Interviewer: The target is an acetyltransferase (GNAT) family protein from Bradyrhizobium.

Target sequence: MPGWGRFDDDELIGIIAFHDDWVEQLYVLPGAQGRGVGTELLDVAKGAFERLELWTFQRNSPARRFYEARGFALVEQTDVARNEEREPDARYLWTCKPLDLRPTVV

Starting minibinder: PGRLGDSASARFLVEGDHVFVDLMVPEDYSEEMVRRAKDAMVEYLRRNFHPKEIDVEVHRVPN

Folding the sequences together gives this model.
């Protein structure tokens, strides 16, 4: 399982870990958020794969906004009945060549 | 801060109970800065993956 760590000088401020084309971990220190660290780490994974998938909790609005702003699309949601001991999840998909859905002139 | 080339970075691979780390540091880091960066990476990996062994290779990279 490969991963990448980002530092500010000698302080570890962010981590990404992925298994195949799945993002397993993406963590950015709260004090380092908003500085492009998460984007930089995500770009490492995007450089390695033609597509990426991940799960995040449906209630985690900051994470969902972050991924959506960076080209991830919601493709699946679980409900409470499937995961009685866990929160509902949302699955996101990114592809290196997203489909162009704008109308084409004939 | 904010550019990868101006700060340390680490690449790691988790294989079973073993973790391999390549730590890239700017060549102008002091030995203490290198040690602190290495320790921070090792501490994170120990907490999150519980490996039996972590091998770290340090690479000084020209700016």
């Amino acid at each position: 399982m490969p991963g990448w760590g980002r530092f500010d000088d000698d302080e570890l401020i962010g981590i990404i870990a992925f298994h195949d084309d799945w993002v397993e971990q993406l963590y950015v220190l709260p004090g380092a958020q908003g500085r492009g660290v998460g984007t930089e780490l995500l770009d490492v994974a995007k450089g390695a794969f033609e597509r990426l998938e991940l799960w995040t909790f449906q209630r985690n609005s900051p994470a969902r906004r972050f991924y959506e702003a960076r080209g991830f699309a919601l493709v699946e949601q679980t409900d409470v009945a499937r995961n009685e001991e866990r929160e509902p999840d949302a699955r996101y998909l990114w592809t290196c060549k997203p489909l162009d859905l704008r109308p084409t002139v004939v | 801060p904010g550019r990868l080339g101006d700060s340390a970075s680490a690449r790691f691979l988790v294989e079973g109970d073993h973790v391999f780390v390549d730590l890239m540091v700017p060549e102008d880091y002091s030995e203490e800065m290198v040690r602190r960066a290495k320790d921070a990476m090792v501490e994170y990996l120990r907490r999150n993956f519980h490996p039996k062994e972590i091998d770290v290779e340090v690479h000084r990279v020209p700016n």

Designer: All structures and outcomes here come from computation, with nothing measured experimentally.

Interviewer: The first variant combines S9P, R11M, V14I and F49T. What do the original residues touch?

Designer: Binder strand residues S9 and R11 lie against target W4. V14 pairs its backbone with target M1, which helix residue F49 also touches. The variant is predicted to bind far worse, with no reliable pose. Proline may distort the strand, though any of these mutations could contribute.

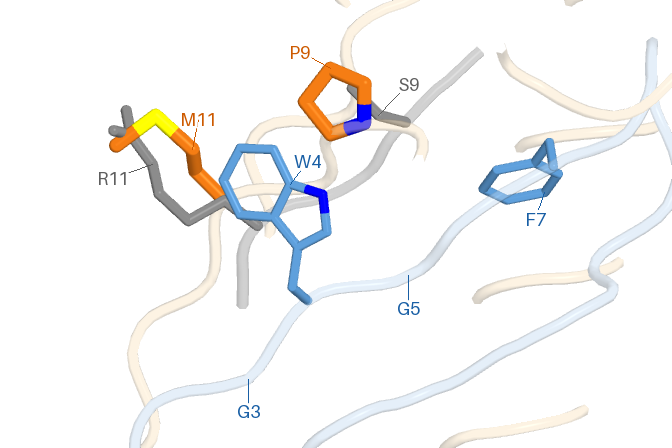
S9P and R11M near target G3, W4, G5 and F7, with old side chains gray, new ones orange and target residues blue. Here and below, any dashes link polar atoms that lie close in one sampled model; the text goes by what most predictions agree on, which may be fewer bonds.

Interviewer: What about G2Q, in a binder loop that grazes target R6?

Designer: Predicted binding is essentially unchanged, so the starting design remains the parent. Glutamine only brushes target E40, probably too lightly to matter.

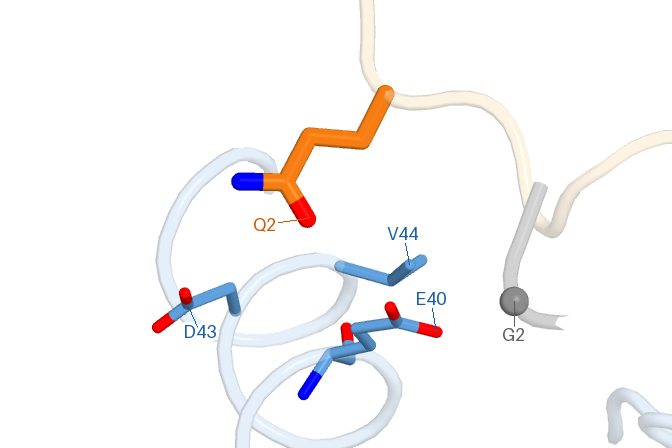
G2Q with target E40, D43 and V44.

Interviewer: And L4A, F12P and R36A together?

Designer: The binder's L4 rests on target R6, and R36 forms a salt bridge with target D10. F12 hydrogen-bonds to the backbone of target G3 and contacts G3, W4, I15 and A17. This variant is predicted to bind much worse and has no dependable placement. Proline lacks the amide hydrogen used in strand pairing, and alanine cannot make a salt bridge, so several causes are plausible.

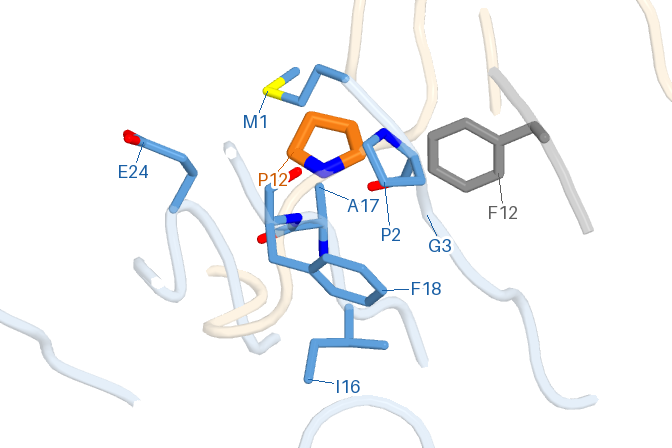
F12P near target P2, G3, I16 and A17.

Interviewer: Next come S7G, L13E, V14I and A37L.

Designer: On the binder, loop residue S7 skims target R6 through D9, L13 lies against target M1 and P2, V14 pairs with M1, and helix residue A37 meets target F7 and D10. The prediction is about level, and the parent stays. I14 and L37 keep the old contacts, while E13 touches P2 and hydrogen-bonds to M1's backbone. G7 disengages, and binder Y29 loses its hold on target D9. Gains and losses may cancel.

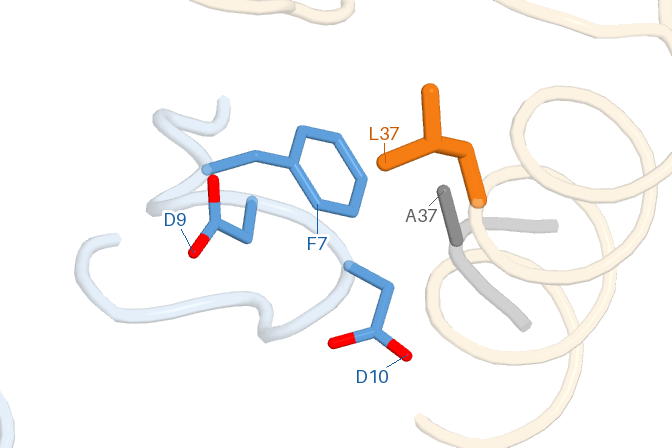
A37L with target F7, D9 and D10.

Interviewer: How do R3M, A8I, A37I and F49L fare?

Designer: Binder R3 grazes target R6 and E40, while loop residue A8 sits against target F7 and pairs with its backbone. A37 also meets F7, and F49 touches target M1. Binding is predicted to be far worse, with no trustworthy pose. The branched isoleucines might crowd F7, but their effect is not isolated.

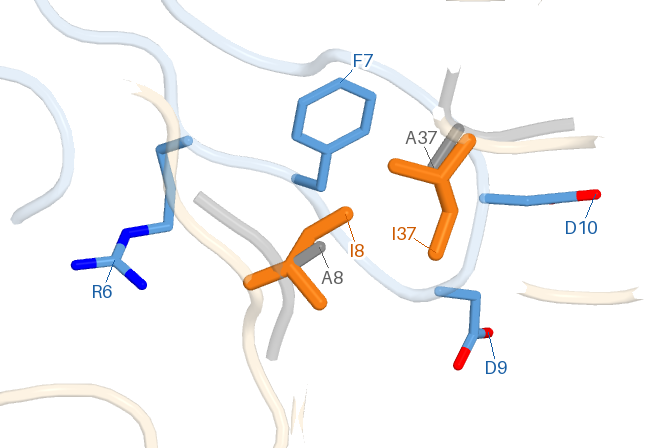
A8I and A37I near target R6, F7, D9 and D10.

Interviewer: What does F49Y do alone, where the binder's helix meets target M1?

Designer: It is predicted to bind better and becomes the parent. Tyrosine keeps an aromatic ring against M1 and adds a hydroxyl, but no new hydrogen bond to the target appears. Binder S9 and M24 actually lose touch with target W4, and F12 with target I15, so the contacts don't explain the gain.

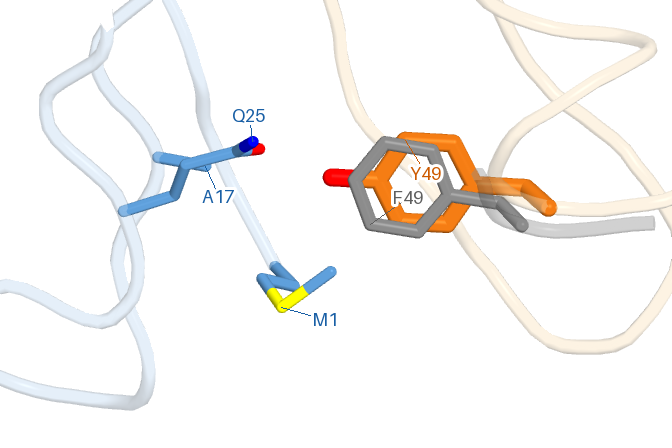
F49Y with target M1, A17 and Q25.

Interviewer: Then M41E, on the same helix?

Designer: In the parent, M41 nestles against target F7 and L12. With glutamate, the binder is predicted to bind much worse and finds no convincing position. Burying a charge against those hydrophobic side chains is probably costly, because it gives up water without gaining a partner.

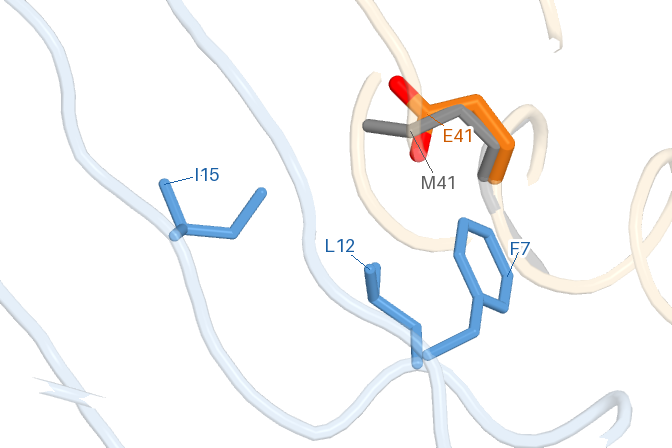
M41E near target F7, L12 and I15.

Interviewer: And Y29E?

Designer: The binder's loop residue Y29 leans on target D9 and hydrogen-bonds to its backbone. The mutation is predicted to make binding far worse. E29 makes no lasting target contact. Repulsion from target D9 and D10 is a likely reason, since an earlier variant loses Y29's contacts with little overall effect.

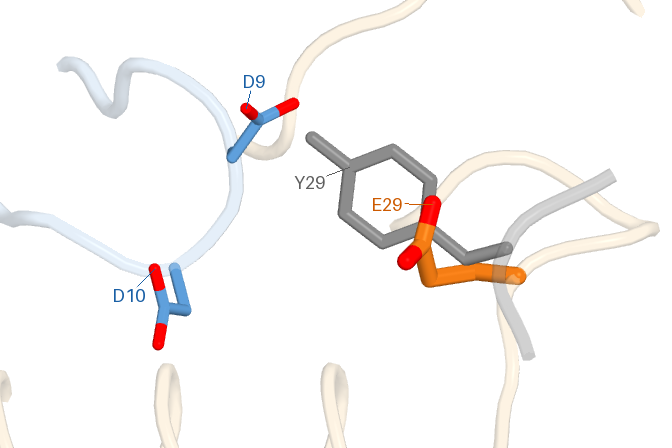
Y29E with target D9 and D10.

Interviewer: What happens with S7A, Y29V and Y44Q?

Designer: Binder S7 skims the target around D8, and Y29 holds target D9. Y44, on the helix, covers target L12 and I15 and hydrogen-bonds to target Q25. Together they are predicted to bind far worse, leaving the pose uncertain. Losing the ring over that hydrophobic patch may matter, although the other mutations cloud the picture.

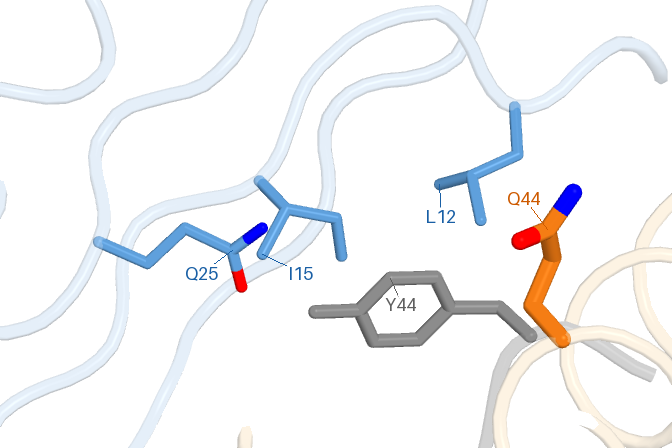
Y44Q near target L12, I15 and Q25.

Interviewer: Take L4D, A8V, L13M and Y29N.

Designer: The parent's L4 lightly touches target R6 and E40. A8 pairs with target F7, L13 lies on target M1 and P2, and Y29 holds target D9. This variant is predicted to bind worse. V8 and M13 preserve their contacts, but D4 and N29 have no steady partners. Those short polar side chains may account for the decline, despite a new hydrogen bond from binder S7 to target R6.

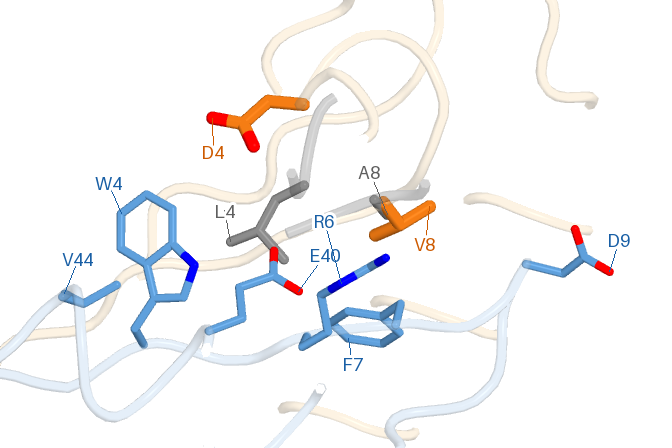
A8V and L4D with target R6, F7, E40 and V44.

Interviewer: What about L4F, F12D and M41W?

Designer: Binder L4 is at the fringe near target R6, F12 lies along target G3 and W4, and M41 meets target F7 and L12. Much worse binding is predicted, and no clear pose emerges. Aspartate puts a charge on a nonpolar surface and tryptophan may be too bulky, but either explanation is a guess here.

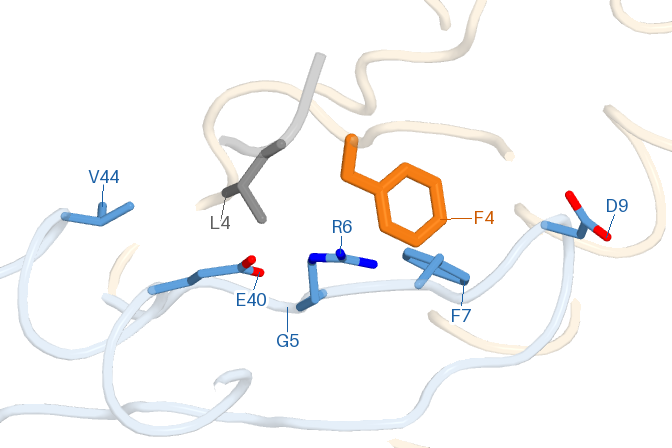
L4F near target R6, E40 and V44.

Interviewer: And R3L, S7K, A8F and A10L?

Designer: The binder's R3 and S7 both brush target R6, while A8 and strand residue A10 pair with the backbones of target F7 and G5. The combination is predicted to bind far worse, without a credible placement. Large side chains replacing the alanines might hold the backbones apart.

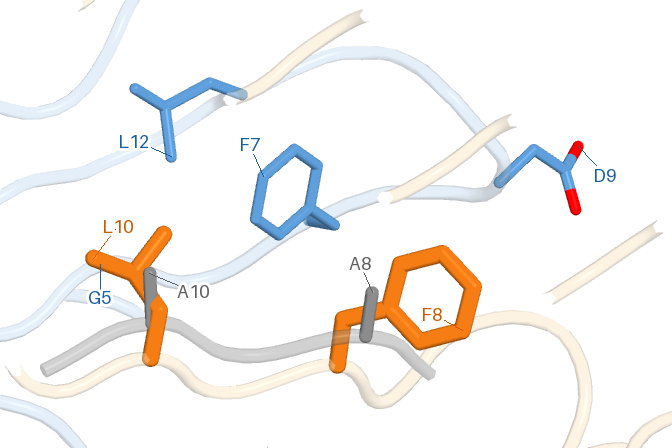
A8F and A10L near target G5, F7, D9 and L12.

Interviewer: Next are F12L, M41I and Y44F.

Designer: Binder F12 covers target G3 and W4, M41 meets target F7 and L12, and Y44 contacts target L12, I15 and Q25. The variant is predicted to bind much worse, and its pose is unresolved. All the replacements are hydrophobic, which suggests that shape, or Y44's hydrogen bond to Q25, matters too.

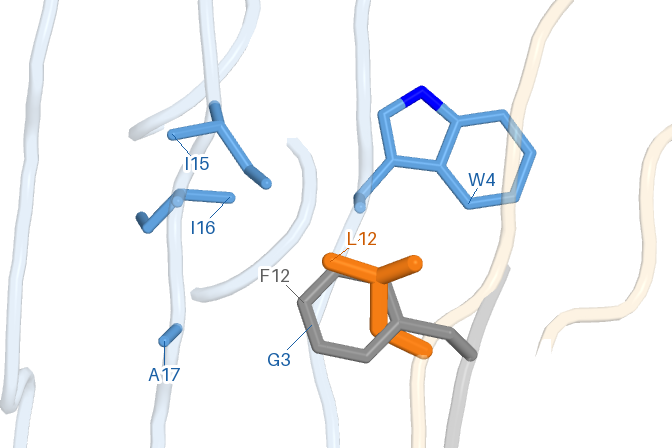
F12L with target G3, W4, I15 and A17.

Interviewer: How about A10G, L13Y, Y29I and R36K?

Designer: In the parent, A10 pairs with target G5, L13 touches target M1 and P2, Y29 holds target D9, and R36 forms the salt bridge to target D10. Predicted binding is far worse, with no reliable arrangement. Glycine could loosen the strand, and lysine could meet D10 less well than arginine, but neither is tested alone.

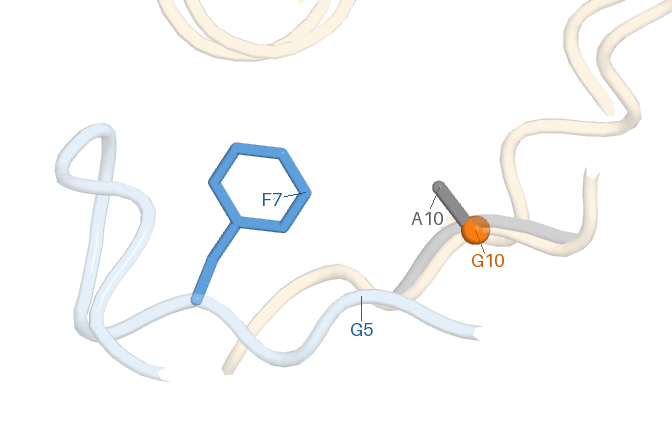
A10G with target G5 and F7.

Interviewer: What comes of S7G, A8P and Y29M?

Designer: These binder loop residues all face one stretch of the target: S7 skims R6 through D9, A8 pairs with F7, and Y29 holds D9. The variant is predicted to bind better, and it becomes the parent. G7 just brushes F7. P8 keeps the backbone hydrogen bond, which it can accept through its carbonyl, and now touches D9 as well as F7. M29 rests on D9 without tyrosine's hydrogen bond. Binder L4 also reaches target V44, and M33 reaches target D10. Glycine and proline may favor a well-fitting turn, though the credit belongs to the set.

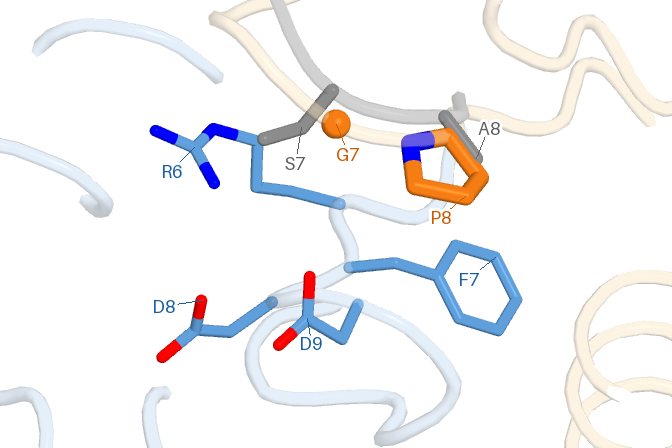
A8P and S7G with target R6, F7, D8 and D9.

Interviewer: And F12D by itself, where the binder's strand runs along target G3 and W4?

Designer: It is predicted to bind far worse, with no dependable pose. Aspartate probably cannot replace the ring's broad nonpolar contact, and it is a poor strand former. This mutation alone could therefore explain the earlier result with L4F and M41W.

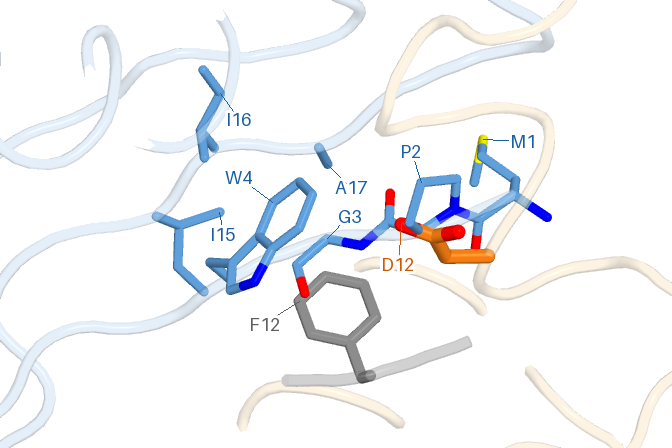
F12D near target G3, W4, I15 and A17.

Interviewer: What about G2K, V19A, K52T and E53K?

Designer: None of these binder residues steadily touches the target. G2 and K52 are in loops, V19 and E53 in strands. The variant is predicted to bind better and is carried forward. K2 grazes target W4, and binder L4 now lies against W4, while the other mutated positions stay out of contact. The added positive charge might suit this acidic target, but the contacts explain little.

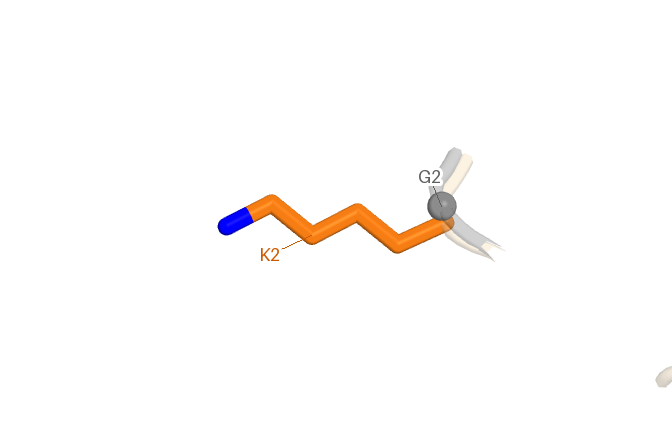
G2K, with no target residue close enough to be drawn.

Interviewer: Which design is best overall?

Designer: That last variant, carrying G2K, S7G, A8P, V19A, Y29M, F49Y, K52T and E53K. It is predicted to bind far better than the start, and its modelled interface is confident.

Final sequence: PKRLGDGPSARFLVEGDHAFVDLMVPEDMSEEMVRRAKDAMVEYLRRNYHPTKIDVEVHRVPN

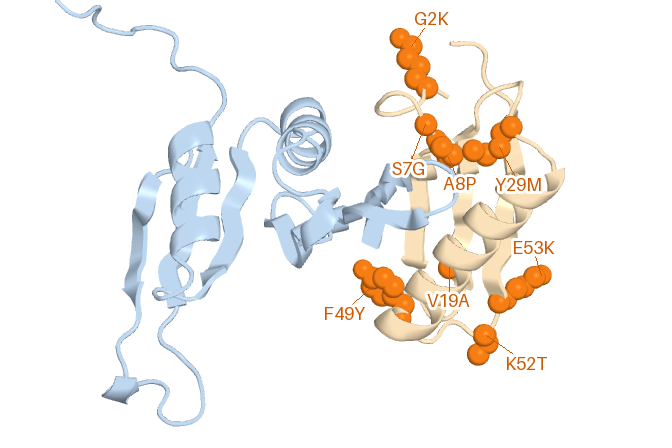
The final complex, with the target pale blue, the binder pale orange and side chains that differ from the start as orange spheres.

Interviewer: So what does this target want from a binder?

Designer: The predictions favor backbone pairing along the target's first strand, with binder positions 8, 10, 12 and 14 meeting target F7, G5, G3 and M1. They favor F12's ring beside target W4, hydrophobic M41 against target F7, and tyrosine at binder position 49 against target M1. G7, P8 and M29 are favored as a set near target F7 and D9.

The best model also keeps binder A10 small, L4 against target W4 and V44, R36 paired with target D10, and Y44 over target L12 and I15 with its hydrogen bond to Q25. Those preferences are less certain, because the positions change only in combinations.

The clearest predicted thing to avoid is negative charge at binder positions 12, 29 and 41. Proline within the pairing strand and bulky residues at binder positions 8 and 10 also look risky, on weaker evidence.